# Side-chain changes in a minibinder against a DUF47 domain-containing protein

The target, a DUF47 domain-containing protein from an Acidobacteriota bacterium: MFRLKLIPREEKYFDLFNEMATHIHASAKLLAQLFNEFDKAEHYAHQIKDLEHQCDELTHAVVKKINQTFITPIDREDIYALSKALDDIIDLIDSAASRTLLYKIAGATDTARRQADVIARATAEITQAVARIKSNTGMQQYFIAIHTLENEGDSLFREAVAQLFQDHQDPLEVIKWKDLYETLERAIDKCEDVANVLESIMLKHA

The starting minibinder, 76 residues long: ENFNYTPEEIGEALALVAVDQIKILKKFGFNDTDDKDIKEFVKDFVEQFKPILKNEESREIAYKIVLDAVRKELKK

Predicted complex (target, then binder):
């Protein structure tokens, strides 16, 4: 009972994580819109870049708060791992959008649109799971959903790469699209990494 | 459609992609300057494109171009 009064009541870490997750999901939706409206690609890519900058600022705020706090609500290593894994997702979303402009891609393939949809759905599940860290209840359904989406993303990527290397393909288009598909797949993989970090946190505090 | 790119032209396109991947890895905290690891990264990267660089001489040309570009980016 005496020690319960020493537990910090400031849980701004969870507020920072929720804000990051909201920005990540918003960026994923913008990427999906970019792939449906290529004539506006620069506009969407600029908005995604702004959200990436905001998430970078939130990551710095997490690091600053760790340095200012003697007692944390969850392990410091887990706070850092979660903030890093979240920031990596939006970095990859931003990279995919930037590559669209760099390679002067004129339209999305069906696979790229499906990959963007998987990212948007996976990041929506992440927002739900992150919102539940504090209560440590009801997160498992979101981990299962994210793992299922990662399996879908892996299948999409493997099929797309196999098709790219068929005979008579323009080598420069193969290089561009292989890179874009891989960037999108890495974003999906990072969503699974977040789920794995959250599951570890949940099990530590069960 | 006839796609008659030289190995050098393909190598330059691959170099652009590889450099951009290095920029992303730097954001993730990658700061490894060990030349052995750089060479392995570039070798593995070029090998992924074997179907469009079918002969070994073409891959060696692309490897050297990509390696030079990656080394320059890592010195920044």
């Amino acid at each position: 009972m005496f020690r319960l009064k020493l537990i910090p009541r400031e849980e701004k870490y969870f507020d920072l994580f929720n804000e990051m997750a909201t920005h990540i999901h918003a960026s994923a939706k913008l990427l999906a819109q970019l792939f449906n409206e290529f004539d506006k690609a620069e506009h969407y890519a600029h908005q995604i870049k702004d959200l990436e900058h905001q998430c970078d600022e939130l990551t710095h705020a997490v690091v600053k708060k760790i340095n200012q706090t003697f007692i944390t609500p969850i392990d410091r290593e887990d706070i850092y791992a979660l903030s890093k894994a979240l920031d990596d997702i939006i970095d990859l979303i931003d990279s995919a959008a930037s590559r669209t402009l760099l390679y002067k891609i004129a339209g999305a393939t069906d696979t790229a649109r499906r990959q963007a949809d998987v990212i948007a759905r996976a990041t929506a599940e992440i927002t739900q799971a992150v919102a539940r860290i504090k209560s440590n209840t009801g997160m498992q359904q979101y981990f299962i959903a994210i793992h299922t989406l990662e399996n879908e993303g892996d299948s999409l990527f493997r099929e797309a790469v196999a098709q790219l290397f068929q005979d008579h393909q323009d080598p420069l288009e193969v290089i561009k699209w292989k890179d874009l598909y891989e960037t999108l797949e890495r974003a999906i993989d990072k969503c699974e990494d977040v789920a794995n970090v959250l599951e570890s946190i949940m099990l530590k505090h069960a | 459609e006839n796609f008659n790119y030289t190995p050098e032209e393909i190598g330059e396109a691959l170099a652009l992609v590889a450099v951009d991947q290095i920029k992303i890895l730097k954001k993730f905290g990658f700061n490894d300057t060990d030349d052995k690891d750089i060479k392995e990264f570039v070798k593995d990267f070029v090998e992924q494109f074997k179907p469009i660089l079918k002969n070994e001489e073409s891959r060696e040309i692309a490897y050297k171009i990509v390696l030079d570009a990656v080394r320059k980016e890592l010195k920044k």

The site is mostly helical and has two characters. At one end, target residues F165, P171, L172 and I175 form a hydrophobic patch, covered by the binder's N-terminal loop (F3, Y5), helix 1 (L14) and helix 2 (F49, P51, I52). From there, helix 1 runs past the target's Y103 and across charged ground that includes D179, R99, D91, D88 and K84.

All structures here are computed, and so is the direction of every shift in binding, with no confirmation by measurement. Each variant is built on the best design so far, the incumbent, and compared with it.

## V17R

Binder V17, in helix 1, rests against the target's Y103 and D179. With arginine there, the variant is predicted to bind far worse. No reliable complex emerges. A salt bridge to D179 looks possible on paper, but the space probably cannot take so long a side chain.

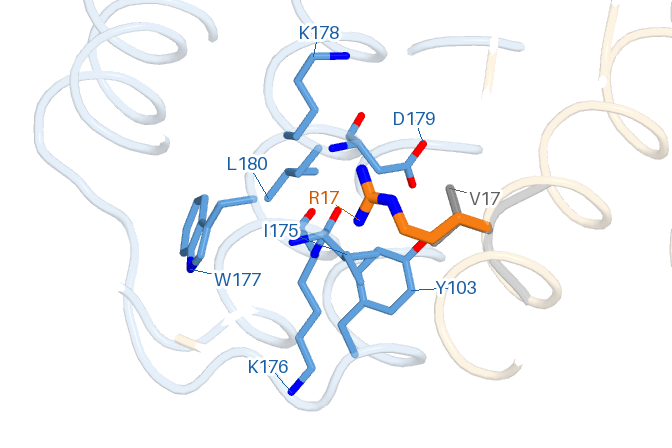
V17R laid onto the earlier pose near target Y103, I175 and D179, with the old side chain gray, the new one orange and target residues blue. Each close-up shows one of several predicted models, with close polar atoms joined by dashes; the discussion ignores those that don't recur across predictions.

## V17F

Phenylalanine replaces the same valine, keeping a hydrophobic group beside target Y103 and D179. This change is predicted to be strongly deleterious, and the binder's placement becomes uncertain. Since a charged and an aromatic replacement fare alike, size is the likelier problem.

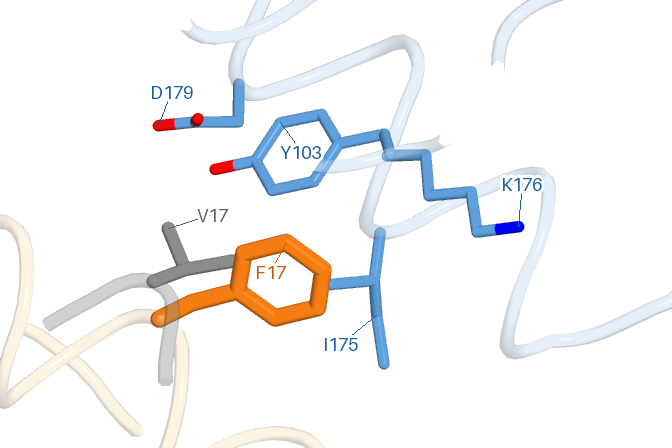
V17F beside target Y103, I175 and D179.

## Y5S/Q48M

Y5, in the binder's loop, lies on target P171 and L172, while Q48 in helix 2 hydrogen-bonds to target K178. Changed to serine and methionine, they give a variant predicted to bind much more weakly, with no well-defined bound arrangement. Serine cannot cover what the ring does, and methionine lacks glutamine's amide; either loss could be responsible.

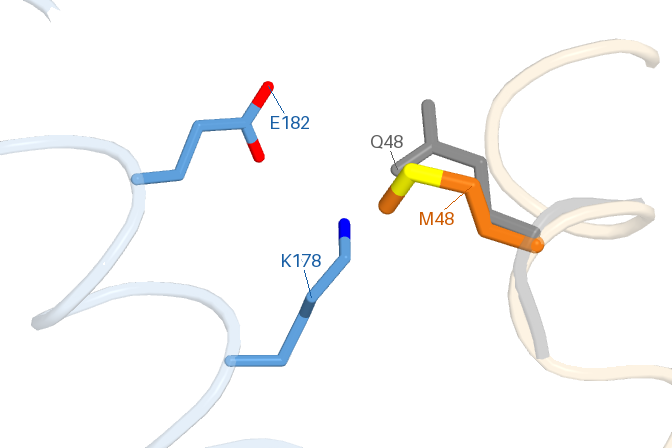
Q48M superposed on the earlier pose, with target K178 and E182.

## F3A

Alanine removes the ring that binder F3 lays across the target's Q169, D170 and P171. The variant is predicted to bind far worse. Its position on the target is unresolved, but the result suggests that this ring is an anchor despite lying so near the chain's end.

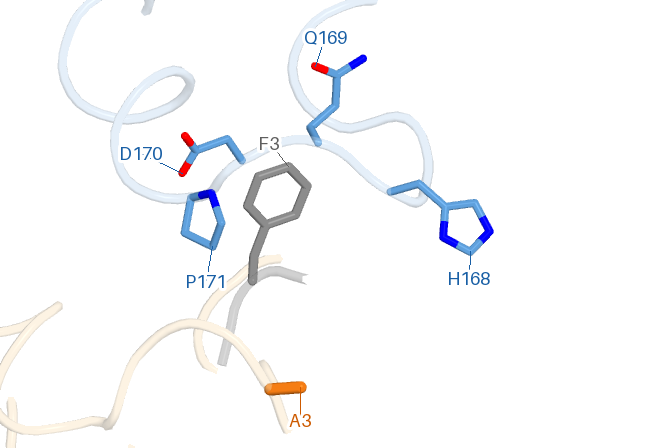
F3A overlaid on the earlier pose, near target H168, Q169, D170 and P171.

## Q21M/F49K

Binder Q21 hydrogen-bonds to target D179, and binder F49 sits among target F165, I175 and K178. Methionine and lysine in their places are predicted to be highly deleterious. There is no trustworthy complex to inspect. Lysine would bring charge into the hydrophobic patch, next to another lysine, although losing the amide at 21 may also matter.

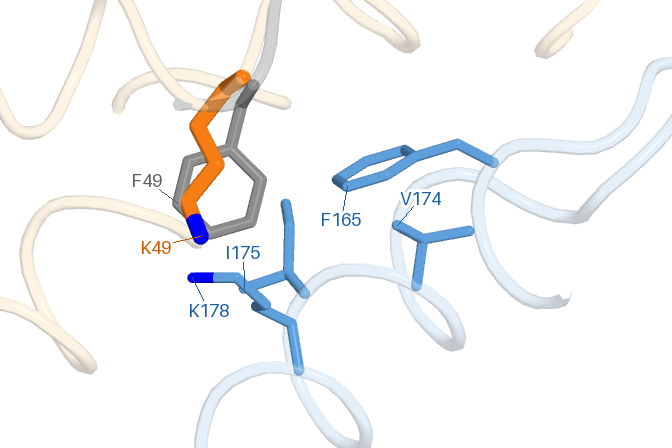
F49K laid onto the earlier pose, among target F165, V174, I175 and K178.

## V17L/D20Q

Leucine lengthens the valine that touches target Y103 and D179, and glutamine neutralizes binder D20, the salt-bridge partner of target R99. The pair is predicted to bind much more weakly, and no convincing binding mode appears. Crowding at 17 would fit the arginine and phenylalanine results, but D20Q's share cannot be separated.

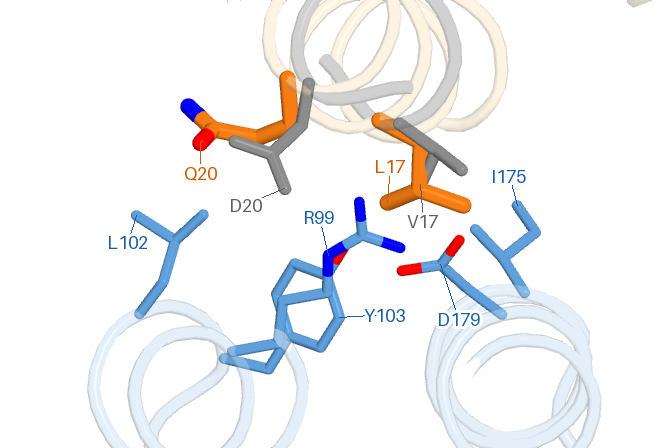
V17L and D20Q with target R99, L102, Y103 and D179.

## F28Q

F28, in the binder's helix 1, makes a backbone hydrogen bond with target K84 and leans on D88, D91 and L92. With glutamine, the design is predicted to bind better and becomes the incumbent. Q28 keeps the K84 bond and the D88 contact, letting go of the others. A polar amide plausibly suits this acidic surface better than a ring that screens carboxylates from water.

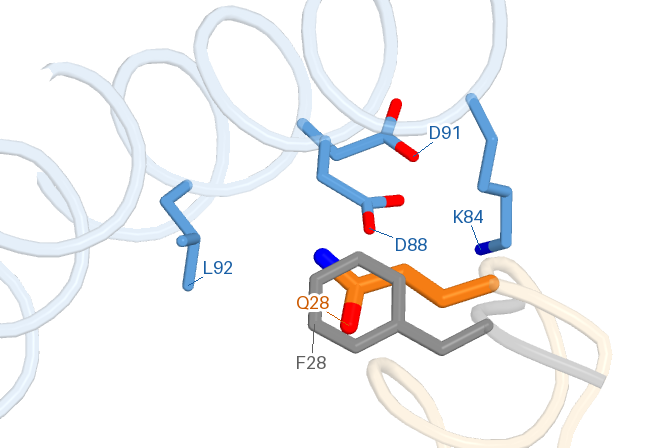
F28Q beside target K84, D88, D91 and L92.

## Q21K

On the F28Q background, lysine replaces the glutamine that hydrogen-bonds to target D179. The change is predicted to be roughly neutral and is not kept. K21 forms salt bridges with target D179 and E182, and binder D20 regains its bridge to R99, absent in the incumbent. However, K21 also comes close to target R186, and that repulsion, with the cost of desolvating a charge, may cancel the gains.

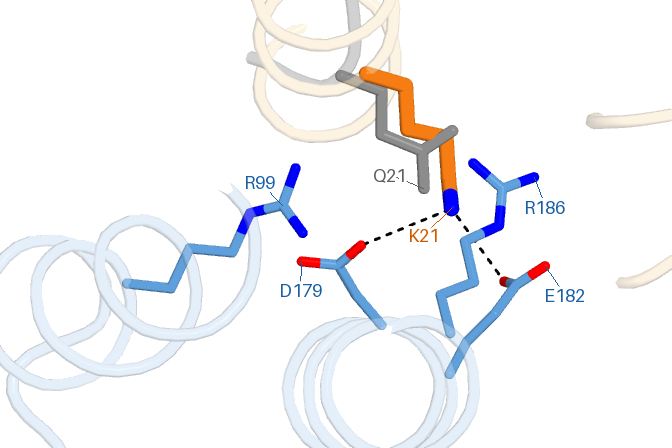
Q21K among target R99, D179, E182 and R186.

## F3E/I52L

Glutamate replaces the binder's ring on target Q169, D170 and P171, and leucine replaces binder I52, which in the incumbent touches P171, V174 and I175. This variant is predicted to bind far worse. L52 keeps the same partners, whereas E3 holds no lasting contact. Together with F3A, that points toward the missing ring, perhaps aggravated by an acid near D170, though leucine is not cleared.

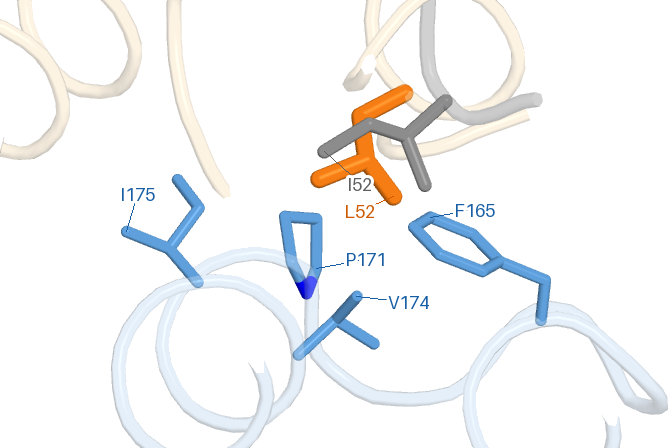
I52L against target F165, P171, V174 and I175.

## I10P

Binder I10, in helix 1, only grazes target P171 and I175. Proline here is predicted to be severely deleterious, leaving the binder without a dependable placement. With so little contact to lose, the backbone is the likely cause: proline lacks the amide hydrogen a helix needs and may distort this one.

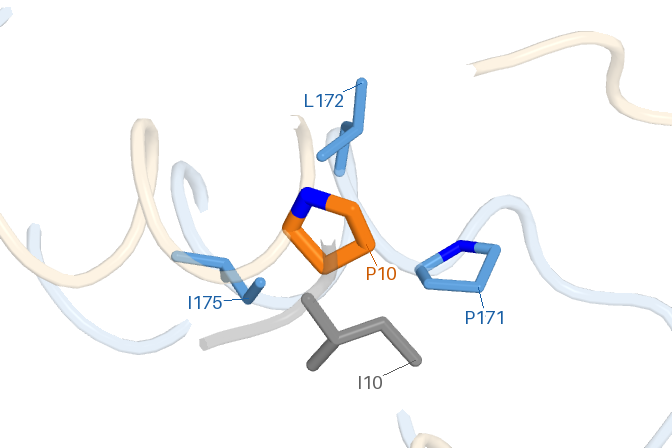
I10P near target P171, L172 and I175.

## L14K

One turn along, lysine takes the place of binder L14, which rests on target I175. The design is predicted to bind much more weakly. No clear complex is obtained, but an ammonium group would presumably be costly to bury against isoleucine.

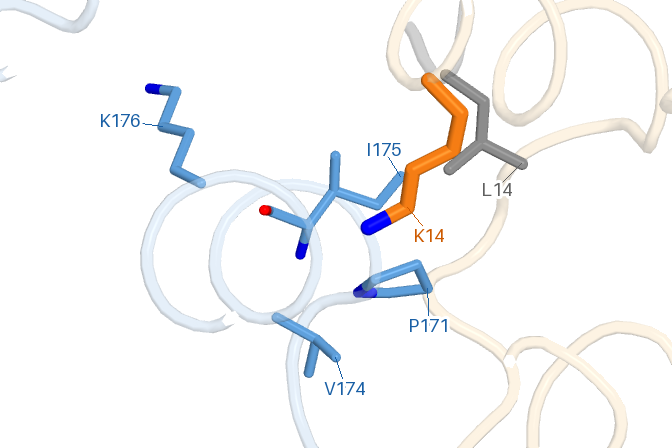
L14K superposed on the earlier pose, with target P171, V174, I175 and K176.

## E1D

The binder's first residue has no persistent contact with the target. Shortening it to aspartate is predicted to be about neutral, so the incumbent stands. D1 is equally unengaged, as one might expect of a similar acid at a free end.

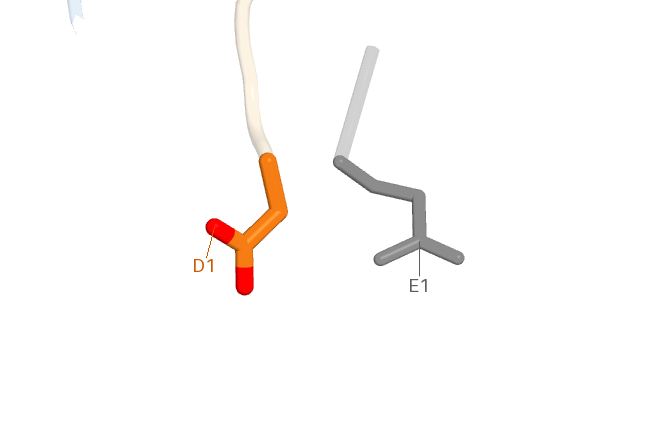
E1D with the old binder laid onto the new pose and no target residue near enough to draw.

## K27S

In the incumbent, K27 reaches from helix 1 to form a salt bridge with target E52. The serine variant is predicted to bind worse. S27 merely brushes target K84 and D91, so the likely cost is the ion pair, which needs both length and positive charge.

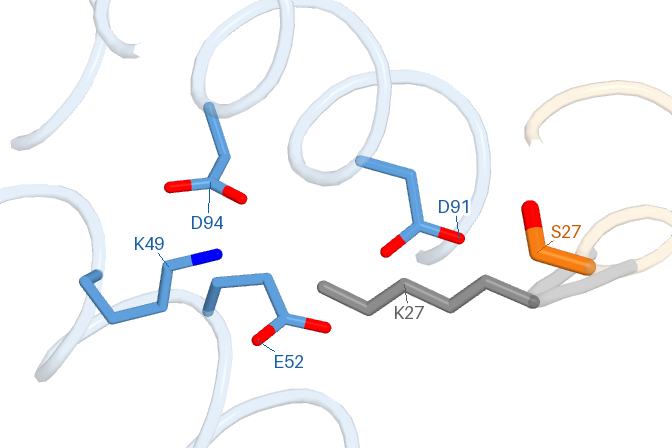
K27S with target K49, E52, D91 and D94.

## P7K

Lysine replaces P7, which lies early in the binder's helix 1 and has no regular partner on the target. The change is predicted to be beneficial and joins F28Q in the incumbent. K7 makes no sustained contact either, although binder Y5 now also touches target D170. The loop may settle differently, but the contacts at 7 do not explain the gain.

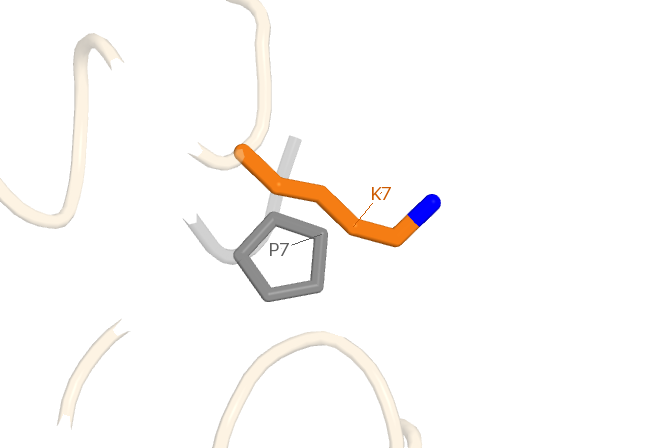
P7K, with no target residue close enough to show.

## D20T/F49Y

Binder D20 at this stage has a backbone hydrogen bond with target R99, and F49 contacts target F165, I175 and K178. With threonine and tyrosine, the variant is predicted to bind more tightly, and both changes are kept. T20 retains the R99 bond and adds a hydrogen bond to target Y103. Y49 stays on I175 and K178 but leaves F165, while binder I24 shifts from target S95 to D91. The new hydrogen bond is an attractive explanation, but neither change is tested alone.

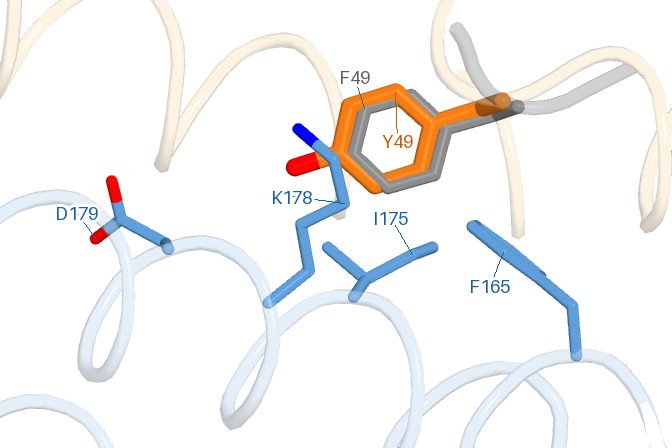
F49Y beside target F165, I175, K178 and D179.

## P7K/D20T/F28Q/F49Y

The best design overall carries these four changes and is predicted to bind far better than the starting one, with a confidently modelled interface.

Its sequence: ENFNYTKEEIGEALALVAVTQIKILKKQGFNDTDDKDIKEFVKDFVEQYKPILKNEESREIAYKIVLDAVRKELKK

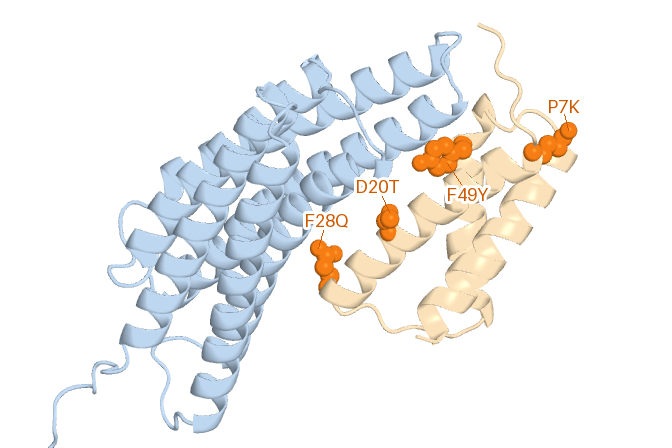
The whole final complex, with the target pale blue, the binder pale orange and the side chains of P7K, D20T, F28Q and F49Y as orange spheres.

The predictions favor a binder that covers the target's hydrophobic patch around P171 and I175 with an aromatic ring at position 3 and an aliphatic side chain at 14. Rings at 5 and 49 and isoleucine at 52 complete that cover, though the evidence for them comes from paired changes. Position 17, against target Y103 and D179, appears to need something as compact as valine.

Across the charged part of the site, they favor polar partners: lysine at 27 for target E52 and D91, and glutamine over phenylalanine at 28. The final model also has hydrogen bonds from binder T20, Q21 and Q48 to target Y103, D179 and K178, respectively.

They argue against bulk at 17, lysine in the hydrophobic patch, stripping the loop of its rings, and proline within helix 1. Extra salt bridges from position 21, where the target's R186 is close by, bring no predicted advantage.